Q: The target is a bacterial response regulator.

Target sequence: MVPEDRTLLIIEDDRAFASVMRDFGRERGFKCIVAETGETGLHFAQYYKPSAIILDIGLPGIDGWTVMERLKENPETRHIPVHFMSANDANLDALRMGAIGYLTKPVDMKKLEKAFGNIEDILSKPVKRLLVVEDDAIQQESIRQLIGEDDIHIVAVPTGEKALEELESNRYDCMVLIWAWKT

Starting antibody Fv, numbered sequentially along each chain: VH: QVQLVESGPALVKPTQTLTLTCSFSGFSLSTSNIGVSWIRQPPGKALEWLALIFSDDMKFYSSSLKTRLTISKDTSKSQVVLTMTNMDPVDTATYYCARRAPFSGPFNDDFDLWGRGTLVTVSS VL: QPVLTQPPSASGTPGQRVTISCSGSSSDIGAEDVSWYQQVPGTAPKLLIYGDSNRPSGVPDRFSGSKSATSASLAISGLQSEDEADYYCAAPDDDDPVNRVFGGGTKLTVL

A model of the two together, with the target as the first chain:
């Protein structure tokens, strides 16, 4: 089994801009969903468990800082990488809250390419819900130690056959394959 | 046994308010992974989505009908209620409730379990 | 809100393969997850296919779904008399992804 799709939740109240981001993400191979409010965004994050989130700070109702806080407080969503957008240069504050990147409006194509590049780079790295396929228990433990995250949920299986069983019944953000070739 | 059953009036006069109840068993809306939706089908016509409520009380409505619809739940009674105001003869349809549940994979959720439906006729 | 277009009818004989198409009013159906529902007359719809090609438990493997950039297809192989039903495709609304927009339906007759 091969992971087919990366999924992106876009939390943005400006429909025109959200559509631009969605279309750009789709062109890069993402499946995208748009939430127009922070409340809807929090629900979609929990329900759909996207691979990444683009978050506008200037949202109606609860703002993007509050959304980020709640995402990181919830064990089910705190592992999801978040890229911020804002009208100001509070880049350091976003990184302190655990954002993977920060984008200042107005946004042109170069800024979008950088934002999606950051997302793609993060998605090639360890995530919070991790499936490990490794038949050697010593190597399974070595992988866990290298990752070193207290709130990463690692499930290790010894074969690709058992990994397929796990993927059929559970959702994972990433999979690490250390395998001999299996059918 | 997992099921949903719709109940409500079979006949409603124009301008009246319709109230439909979906009673379900074999699952709970106390978790964050389940929703219940209302979907209607006019006689001989296609299915039309109306509203959806999730276990976290997030609510969504058909944009064309949202001013006429209210969805709510009572988790302790295992019930979801739809209210539709200002009924008109064009609203004559079979009304279904259906469970919205996630499947594995990206953005995979759908209506995996349906009630048998209840026919509502709107006539003077 | 997008319009999903299906042929109003289709037919086949037992043992044959029948394909039912579903196309959007725009070219964006390729980016959306398409589902398929079977409705035997007088009964509620039943989910056949979700996420373009996945079968829920209990759906025979002779039902298969596929999608291209511009259309989705439901294929029924080894056609049986009990497959005579109405078939609906469904896809998310562009503006409200929790909404499901249904096609107009295809009446399948087994000759």
């Amino acid at each position: 089994m091969v992971p087919e799709d990366r999924t992106l939740l876009i939390i943005e109240d400006d429909r025109a801009f959200a559509s631009v981001m969605r279309d750009f993400g789709r062109e890069r191979g993402f499946k995208c969903i748009v939430a127009e409010t922070g409340e809807t965004g929090l629900h979609f994050a929990q329900y759909y468990k996207p691979s990444a989130i683009i978050l506008d700070i200037g949202l109606p109702g609860i703002d993007g800082w509050t959304v980020m806080e709640r995402l990181k407080e919830n064990p089910e969503t705190r592992h999801i990488p978040v890229h911020f957008m804002s009208a100001n240069d509070a880049n350091l504050d976003a990184l302190r809250m655990g954002a993977i990147g920060y984008l200042t409006k107005p946004v042109d194509m170069k800024k979008l390419e950088k934002a999606f590049g950051n997302i793609e780079d993060i998605l090639s790295k360890p995530v919070k819900r991790l499936l490990v396929v490794e038949d050697d228990a010593i190597q399974q433990e070595s992988i866990r130690q290298l990752i070193g995250e207290d709130d990463i949920h690692i499930v290790a299986v010894p074969t690709g056959e058992k990994a397929l069983e796990e993927l059929e019944s559970n959702r994972y953000d990433c999979m690490v394959l250390i395998w001999a070739w299996k059918t | 046994q997992v099921q949903l059953v719709e109940s409500g009036p079979a006949l409603v006069k124009p301008t009246q308010t319709l109230t439909l109840t979906c009673s379900f068993s074999g699952f709970s809306l106390s978790t964050s992974n389940i929703g219940v939706s209302w979907i209607r089908q006019p006689p001989g016509k296609a299915l039309e989505w109306l509203a959806l409520i999730f276990s976290d009380d997030m609510k969504f409505y058909s944009s064309s009908l949202k001013t006429r619809l209210t969805i709510s739940k009572d988790t302790s009674k295992s019930q979801v209620v739809l209210t539709m105001t200002n009924m008109d003869p064009v609203d004559t349809a079979t009304y279904y409730c259906a469970r919205r549940a996630p499947f594995s994979g990206p953005f995979n959720d759908d209506f995996d379990l349906w009630g048998r439906g209840t026919l509502v006729t709107v006539s003077s | 809100q997008p319009v999903l277009t299906q042929p109003p009818s289709a037919s086949g004989t037992p043992g044959q393969r029948v394909t039912i198409s579903c196309s959007g009013s725009s070219s964006d159906i390729g980016a959306e997850d398409v589902s398929w529902y079977q409705q035997v007359p007088g009964t509620a719809p039943k989910l056949l296919i979700y996420g373009d090609s996945n079968r829920p438990s209990g759906v025979p493997d002779r039902f298969s779904g596929s999608k291209s950039a511009t259309s989705a297809s439901l294929a029924i192989s080894g056609l049986q008399s009990e497959d005579e039903a109405d078939y609906y495709c469904a896809a998310p609304d562009d503006d409200d992804p929790v909404n499901r927009v249904f096609g107009g339906g295809t009446k399948l007759t087994v000759l």

A: All structures and outcomes here are computed predictions, and none has been measured.

Q: After heavy-chain F54L + light-chain V98T, does the binder bind the target more or less avidly?

A: Less avidly, the prediction says. In CDR-H2, F54 rests against target H43 and Y47, whereas leucine reaches only Y47. In CDR-L3, threonine keeps valine's contact with target F44 and adds Y48. The pose shifts, and heavy-chain D56 loses its hydrogen bond to target H43. Either replacement could be responsible, and the starting design remains the current lead.

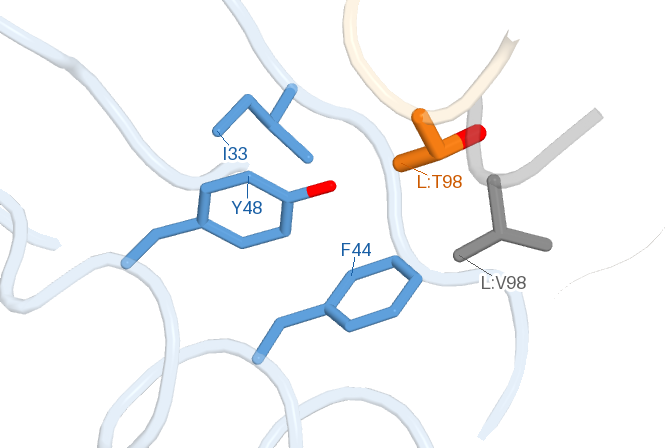
Light-chain V98T near target I33, F44 and Y48, with the old side chain gray, the new one orange and target residues blue. Only one of the repeated predictions is pictured each time, with dashes for its possible hydrogen bonds; the description keeps to bonds found in a majority of the models.

Q: If I introduce heavy-chain F54M + light-chain D33S, what happens to binding?

A: Predicted binding falls sharply, and the binder cannot be placed reliably. Methionine removes the ring beside target H43 and Y47, while serine removes the CDR-L1 charge that pairs with target K31. Both losses could matter, and neither replacement is kept.

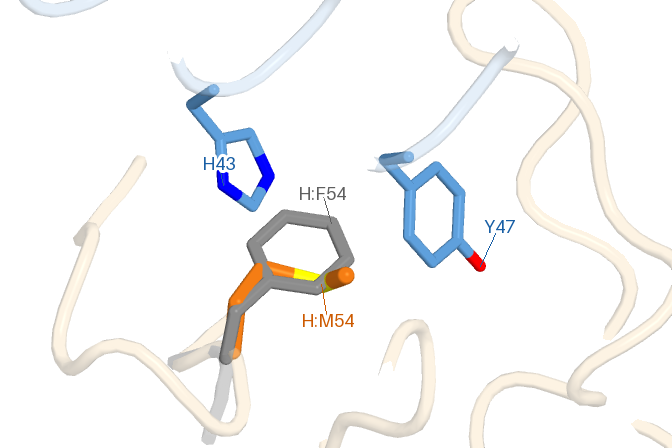
Heavy-chain F54M, overlaid on the earlier design's pose, with target H43 and Y47.

Q: What is expected of heavy-chain P102K relative to the current lead?

A: Likely improved binding. This CDR-H3 proline touches only target Y47, while lysine reaches both Y47 and Y48. A long, positively tipped side chain suits aromatic rings, which may explain the gain. Light-chain D94 also settles against target R22. This becomes the current lead.

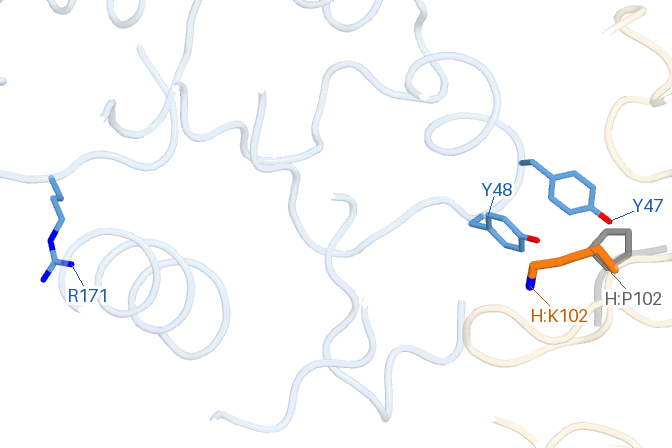
Heavy-chain P102K with target Y47, Y48 and R171.

Q: Does heavy-chain F107I + light-chain D28N make binding more or less avid?

A: Less avid, by prediction. F107 in CDR-H3 lies across target T7, K31, C32, I33 and Y48. Isoleucine loses C32, and neighboring heavy-chain P106 loses target K31. In CDR-L1, D28 only grazes target R26, and asparagine makes no lasting contact. Losing the broad ring seems the likelier cause, though this round cannot separate the two. Both are dropped.

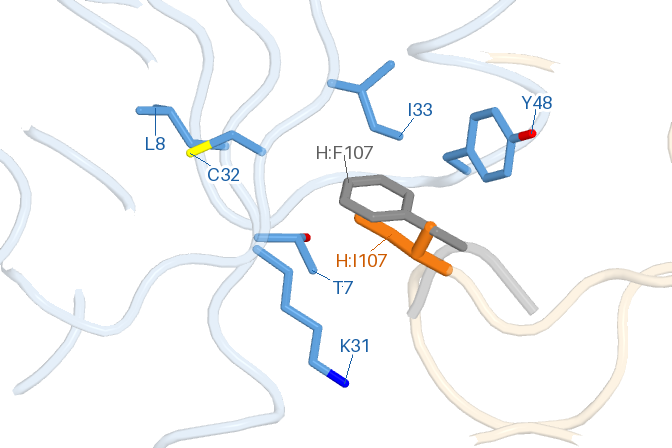
Heavy-chain F107I with target T7, L8, K31, C32, I33 and Y48.

Q: Suppose I introduce light-chain D94E. What happens?

A: Predicted binding stays put. This CDR-L3 aspartate already touches target R22, shares a backbone hydrogen bond with it and forms a salt bridge with R26. The longer glutamate keeps all that and adds a salt bridge to R22, with no apparent benefit. D94 stays.

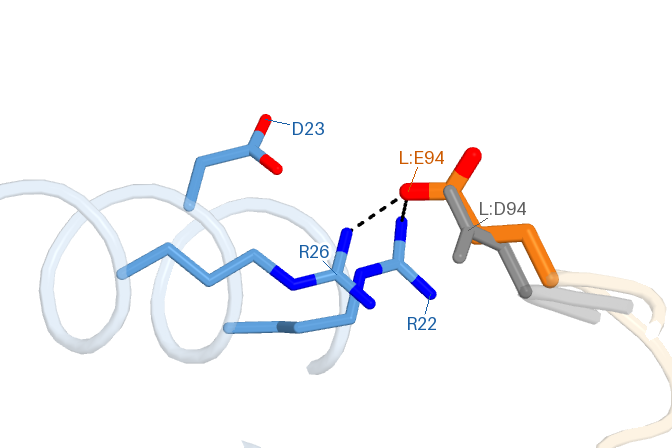
Light-chain D94E with target R22, D23 and R26.

Q: How should heavy-chain F60L + D109Y compare with the current lead?

A: Binding is likely to be severely impaired, and no dependable pose emerges. F60 in CDR-H2 lies against target T40 and H43, while D109 in CDR-H3 hydrogen-bonds to Y47 and Y48. Shrinking the first or enlarging the second could disturb the fit on this target helix. Neither carries forward.

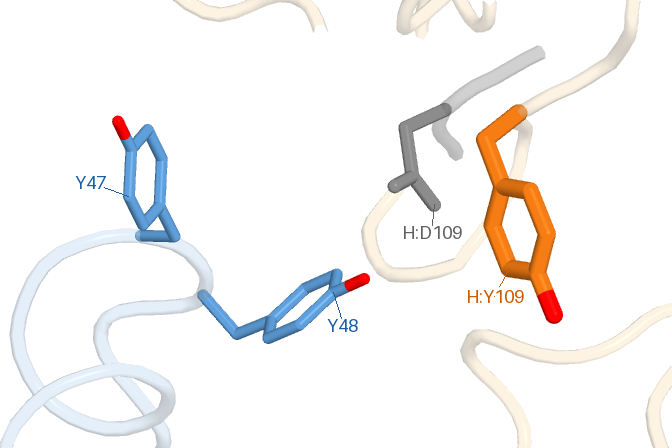
Heavy-chain D109Y with target Y47 and Y48.

Q: After light-chain E32V, is binding more or less avid?

A: Apparently neither, as modelled. The CDR-L1 glutamate forms a salt bridge with target R26, which valine merely brushes. That charge pair therefore seems dispensable, perhaps because light-chain D94 also pairs with R26. The current lead is unchanged.

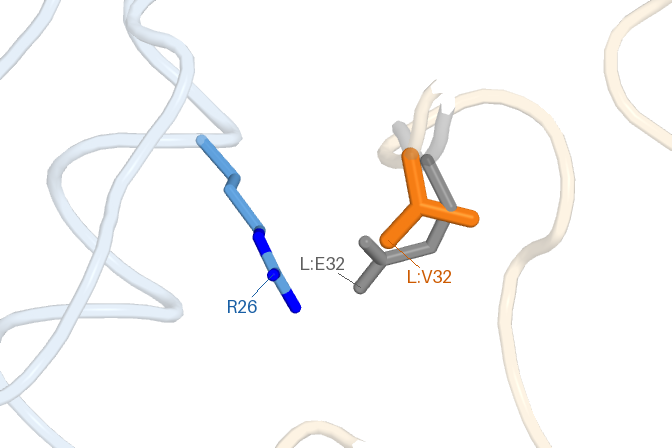
Light-chain E32V with target R26.

Q: What happens if I introduce light-chain D95E?

A: Computed binding holds level. In CDR-L3, aspartate has only glancing contact with target R15, R22 and E36, while glutamate reaches far enough to form a salt bridge with R15. Such pairs can gain little when they must compete with water. The replacement is not kept.

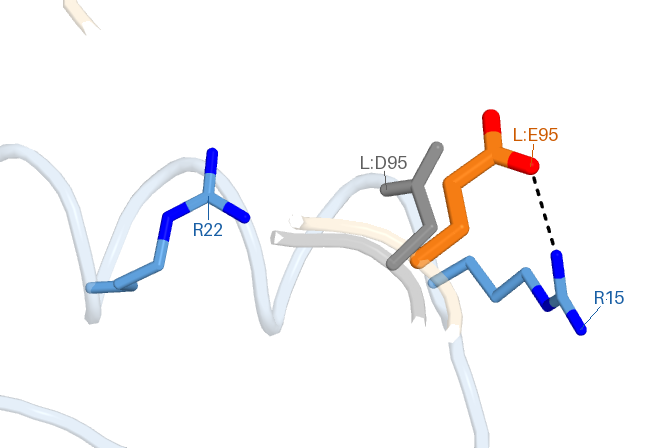
Light-chain D95E with target R15 and R22.

Q: What is the expected outcome of heavy-chain F54V + M58Y?

A: Much weaker predicted binding, with no trustworthy placement. These CDR-H2 residues share target H43, with F54 also touching Y47 and M58 touching T40. Valine may leave a gap, or tyrosine may crowd the space that flexible methionine fills. Both are discarded.

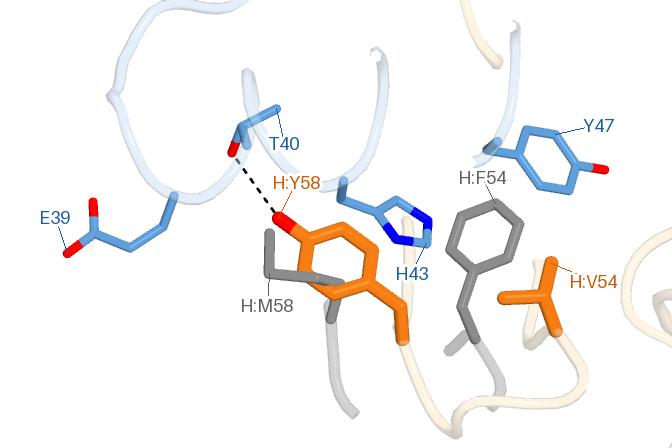
Heavy-chain F54V + M58Y with target E39, T40, H43 and Y47.

Q: With heavy-chain N33V + A101W, does the binder hold on more or less avidly?

A: Predicted binding looks unchanged. Valine in CDR-H1 turns a faint contact with target Y47 into a closer one. In CDR-H3, tryptophan only skims Y47, just as alanine does, so its bulk finds little target surface. The current lead stands.

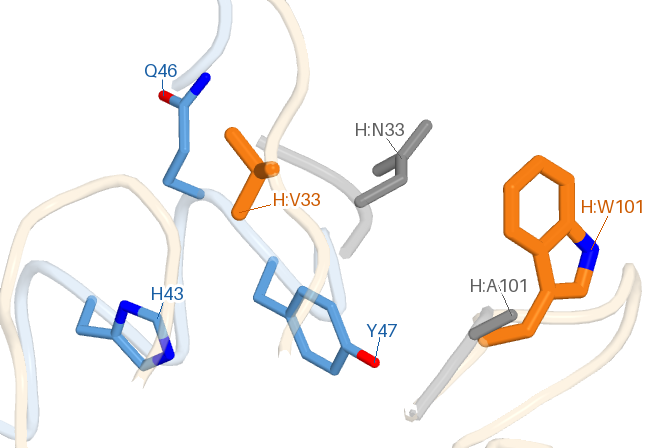
Heavy-chain N33V + A101W with target H43, Q46 and Y47.

Q: Say I introduce heavy-chain F54M + M58H. What does binding do?

A: It is predicted to decrease. Methionine at 54 still reaches target H43 and Y47, and histidine at 58 touches E39 and H43 and hydrogen-bonds to T40. Heavy-chain K102 trades its contact with target Y48 for a hydrogen bond to the Y47 backbone. The new polar bonds may not compensate for poorer nonpolar packing, and the pair is set aside.

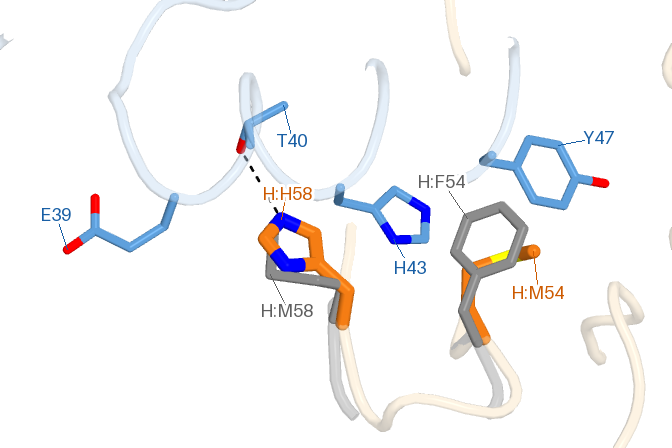
Heavy-chain F54M + M58H with target E39, T40, H43 and Y47.

Q: How is heavy-chain K102Y + P106W expected to fare against the current lead?

A: Binding is likely impaired. Tyrosine keeps target Y47 and Y48 and adds a hydrogen bond to the Y48 backbone, while tryptophan touches D5, T7 and K31, as proline does. The contacts don't explain the decline, though lysine's charge or proline's stiffening of CDR-H3 may matter. K102 and P106 remain.

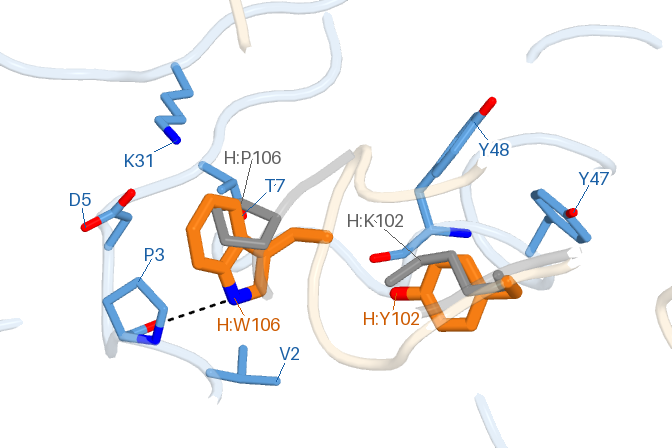
Heavy-chain K102Y + P106W with target V2, P3, D5, T7, K31, Y47 and Y48.

Q: After heavy-chain D109Y alone, is binding more or less avid?

A: Far less avid, the prediction suggests, and the pose becomes uncertain. Aspartate nestles against target Y47 and Y48 and hydrogen-bonds to both, which a bulky, uncharged tyrosine probably cannot reproduce. This replacement is enough to account for the earlier collapse with heavy-chain F60L, whose own effect remains unknown. D109 stays.

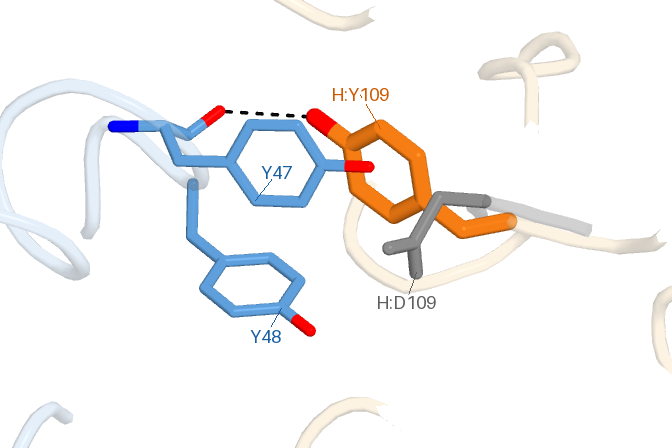
Heavy-chain D109Y with target Y47 and Y48.

Q: If I introduce heavy-chain A101V + light-chain E32K, what happens?

A: Predicted binding increases. Valine, like alanine, only skims target Y47. Lysine gives up the salt bridge to target R26 and hardly meets it, while light-chain D95 comes to rest against target R15. These contacts offer little explanation. A subtle adjustment of the loops is possible, but neither replacement can be credited alone. Both enter the current lead.

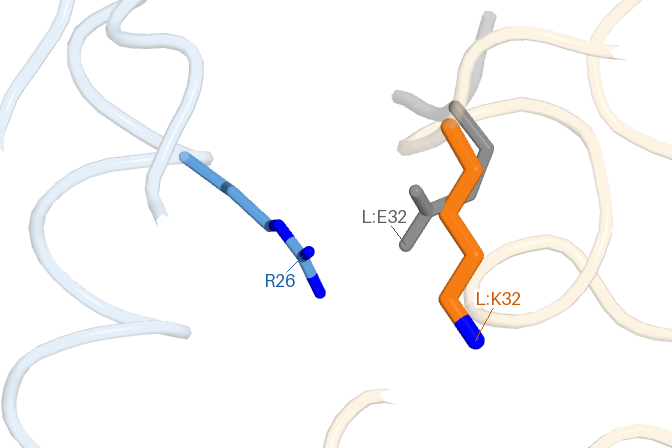
Light-chain E32K with target R26.

Q: What is expected of heavy-chain F107H + light-chain D94E?

A: Likely weaker binding than the current lead. Histidine keeps target I33 and Y48 but loses T7, K31 and C32. Glutamate keeps the salt bridges to target R22 and R26 and adds a backbone hydrogen bond to R22, while light-chain D95 loses target R15. Since D94E alone was neutral in an earlier lead, the smaller, more polar ring at 107 is the probable cause. Neither is kept.

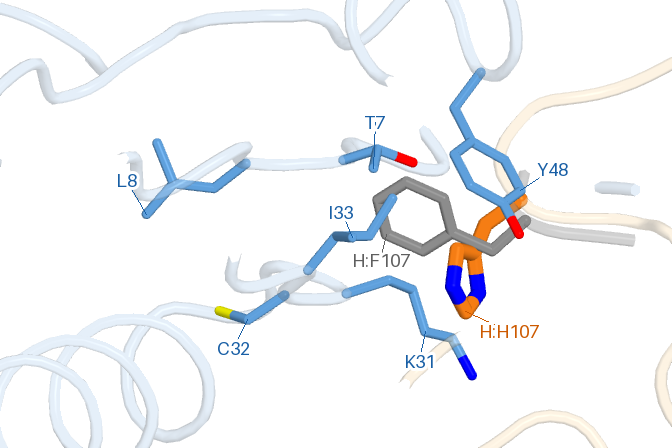
Heavy-chain F107H with target T7, L8, K31, C32, I33 and Y48.

Q: Which design is best overall?

A: The one carrying heavy-chain A101V + P102K and light-chain E32K. It is predicted to bind far better than the starting design, with moderate confidence in the modelled interface.

Its sequence: VH: QVQLVESGPALVKPTQTLTLTCSFSGFSLSTSNIGVSWIRQPPGKALEWLALIFSDDMKFYSSSLKTRLTISKDTSKSQVVLTMTNMDPVDTATYYCARRVKFSGPFNDDFDLWGRGTLVTVSS VL: QPVLTQPPSASGTPGQRVTISCSGSSSDIGAKDVSWYQQVPGTAPKLLIYGDSNRPSGVPDRFSGSKSATSASLAISGLQSEDEADYYCAAPDDDDPVNRVFGGGTKLTVL

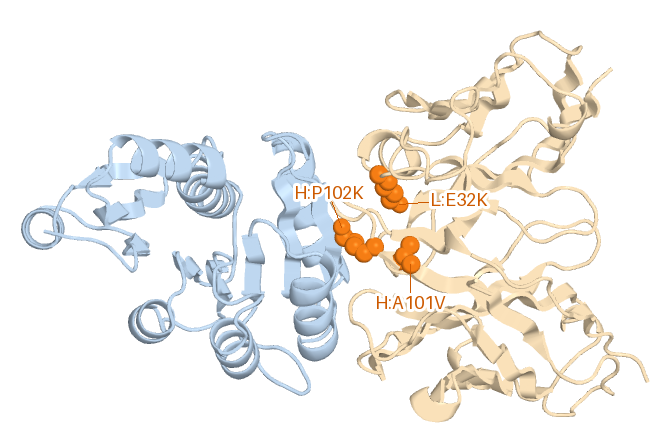
The final complex, with the target pale blue, the binder pale orange and side chains that differ from the start as orange spheres.

Q: What does this target want from a binder?

A: The predictions favor close coverage of the helix bearing target T40, H43, F44, Y47 and Y48. The two tyrosines suit a small acidic hydrogen-bond acceptor at heavy-chain 109 and a long lysine at 102. Heavy-chain F54, M58 and F60 supply nonpolar surface around target H43, with heavy-chain D56 hydrogen-bonding to it, and light-chain P97 and V98 cover target F44. The strands bearing target T7 and K31 to I33 appear to favor a broad hydrophobic ring at heavy-chain 107, beside P106.

Acidic light-chain residues meet the target's basic ones, D33 pairing with K31 and D94 with R22 and R26. However, adding salt bridges through light-chain 94 or 95 brings no predicted gain, and the one from light-chain 32 is expendable.

The clearest thing to avoid is tyrosine at heavy-chain 109. Every variant replacing heavy-chain F54 or F107 also fares worse, though always with a second replacement, so the predictions favor keeping both rings.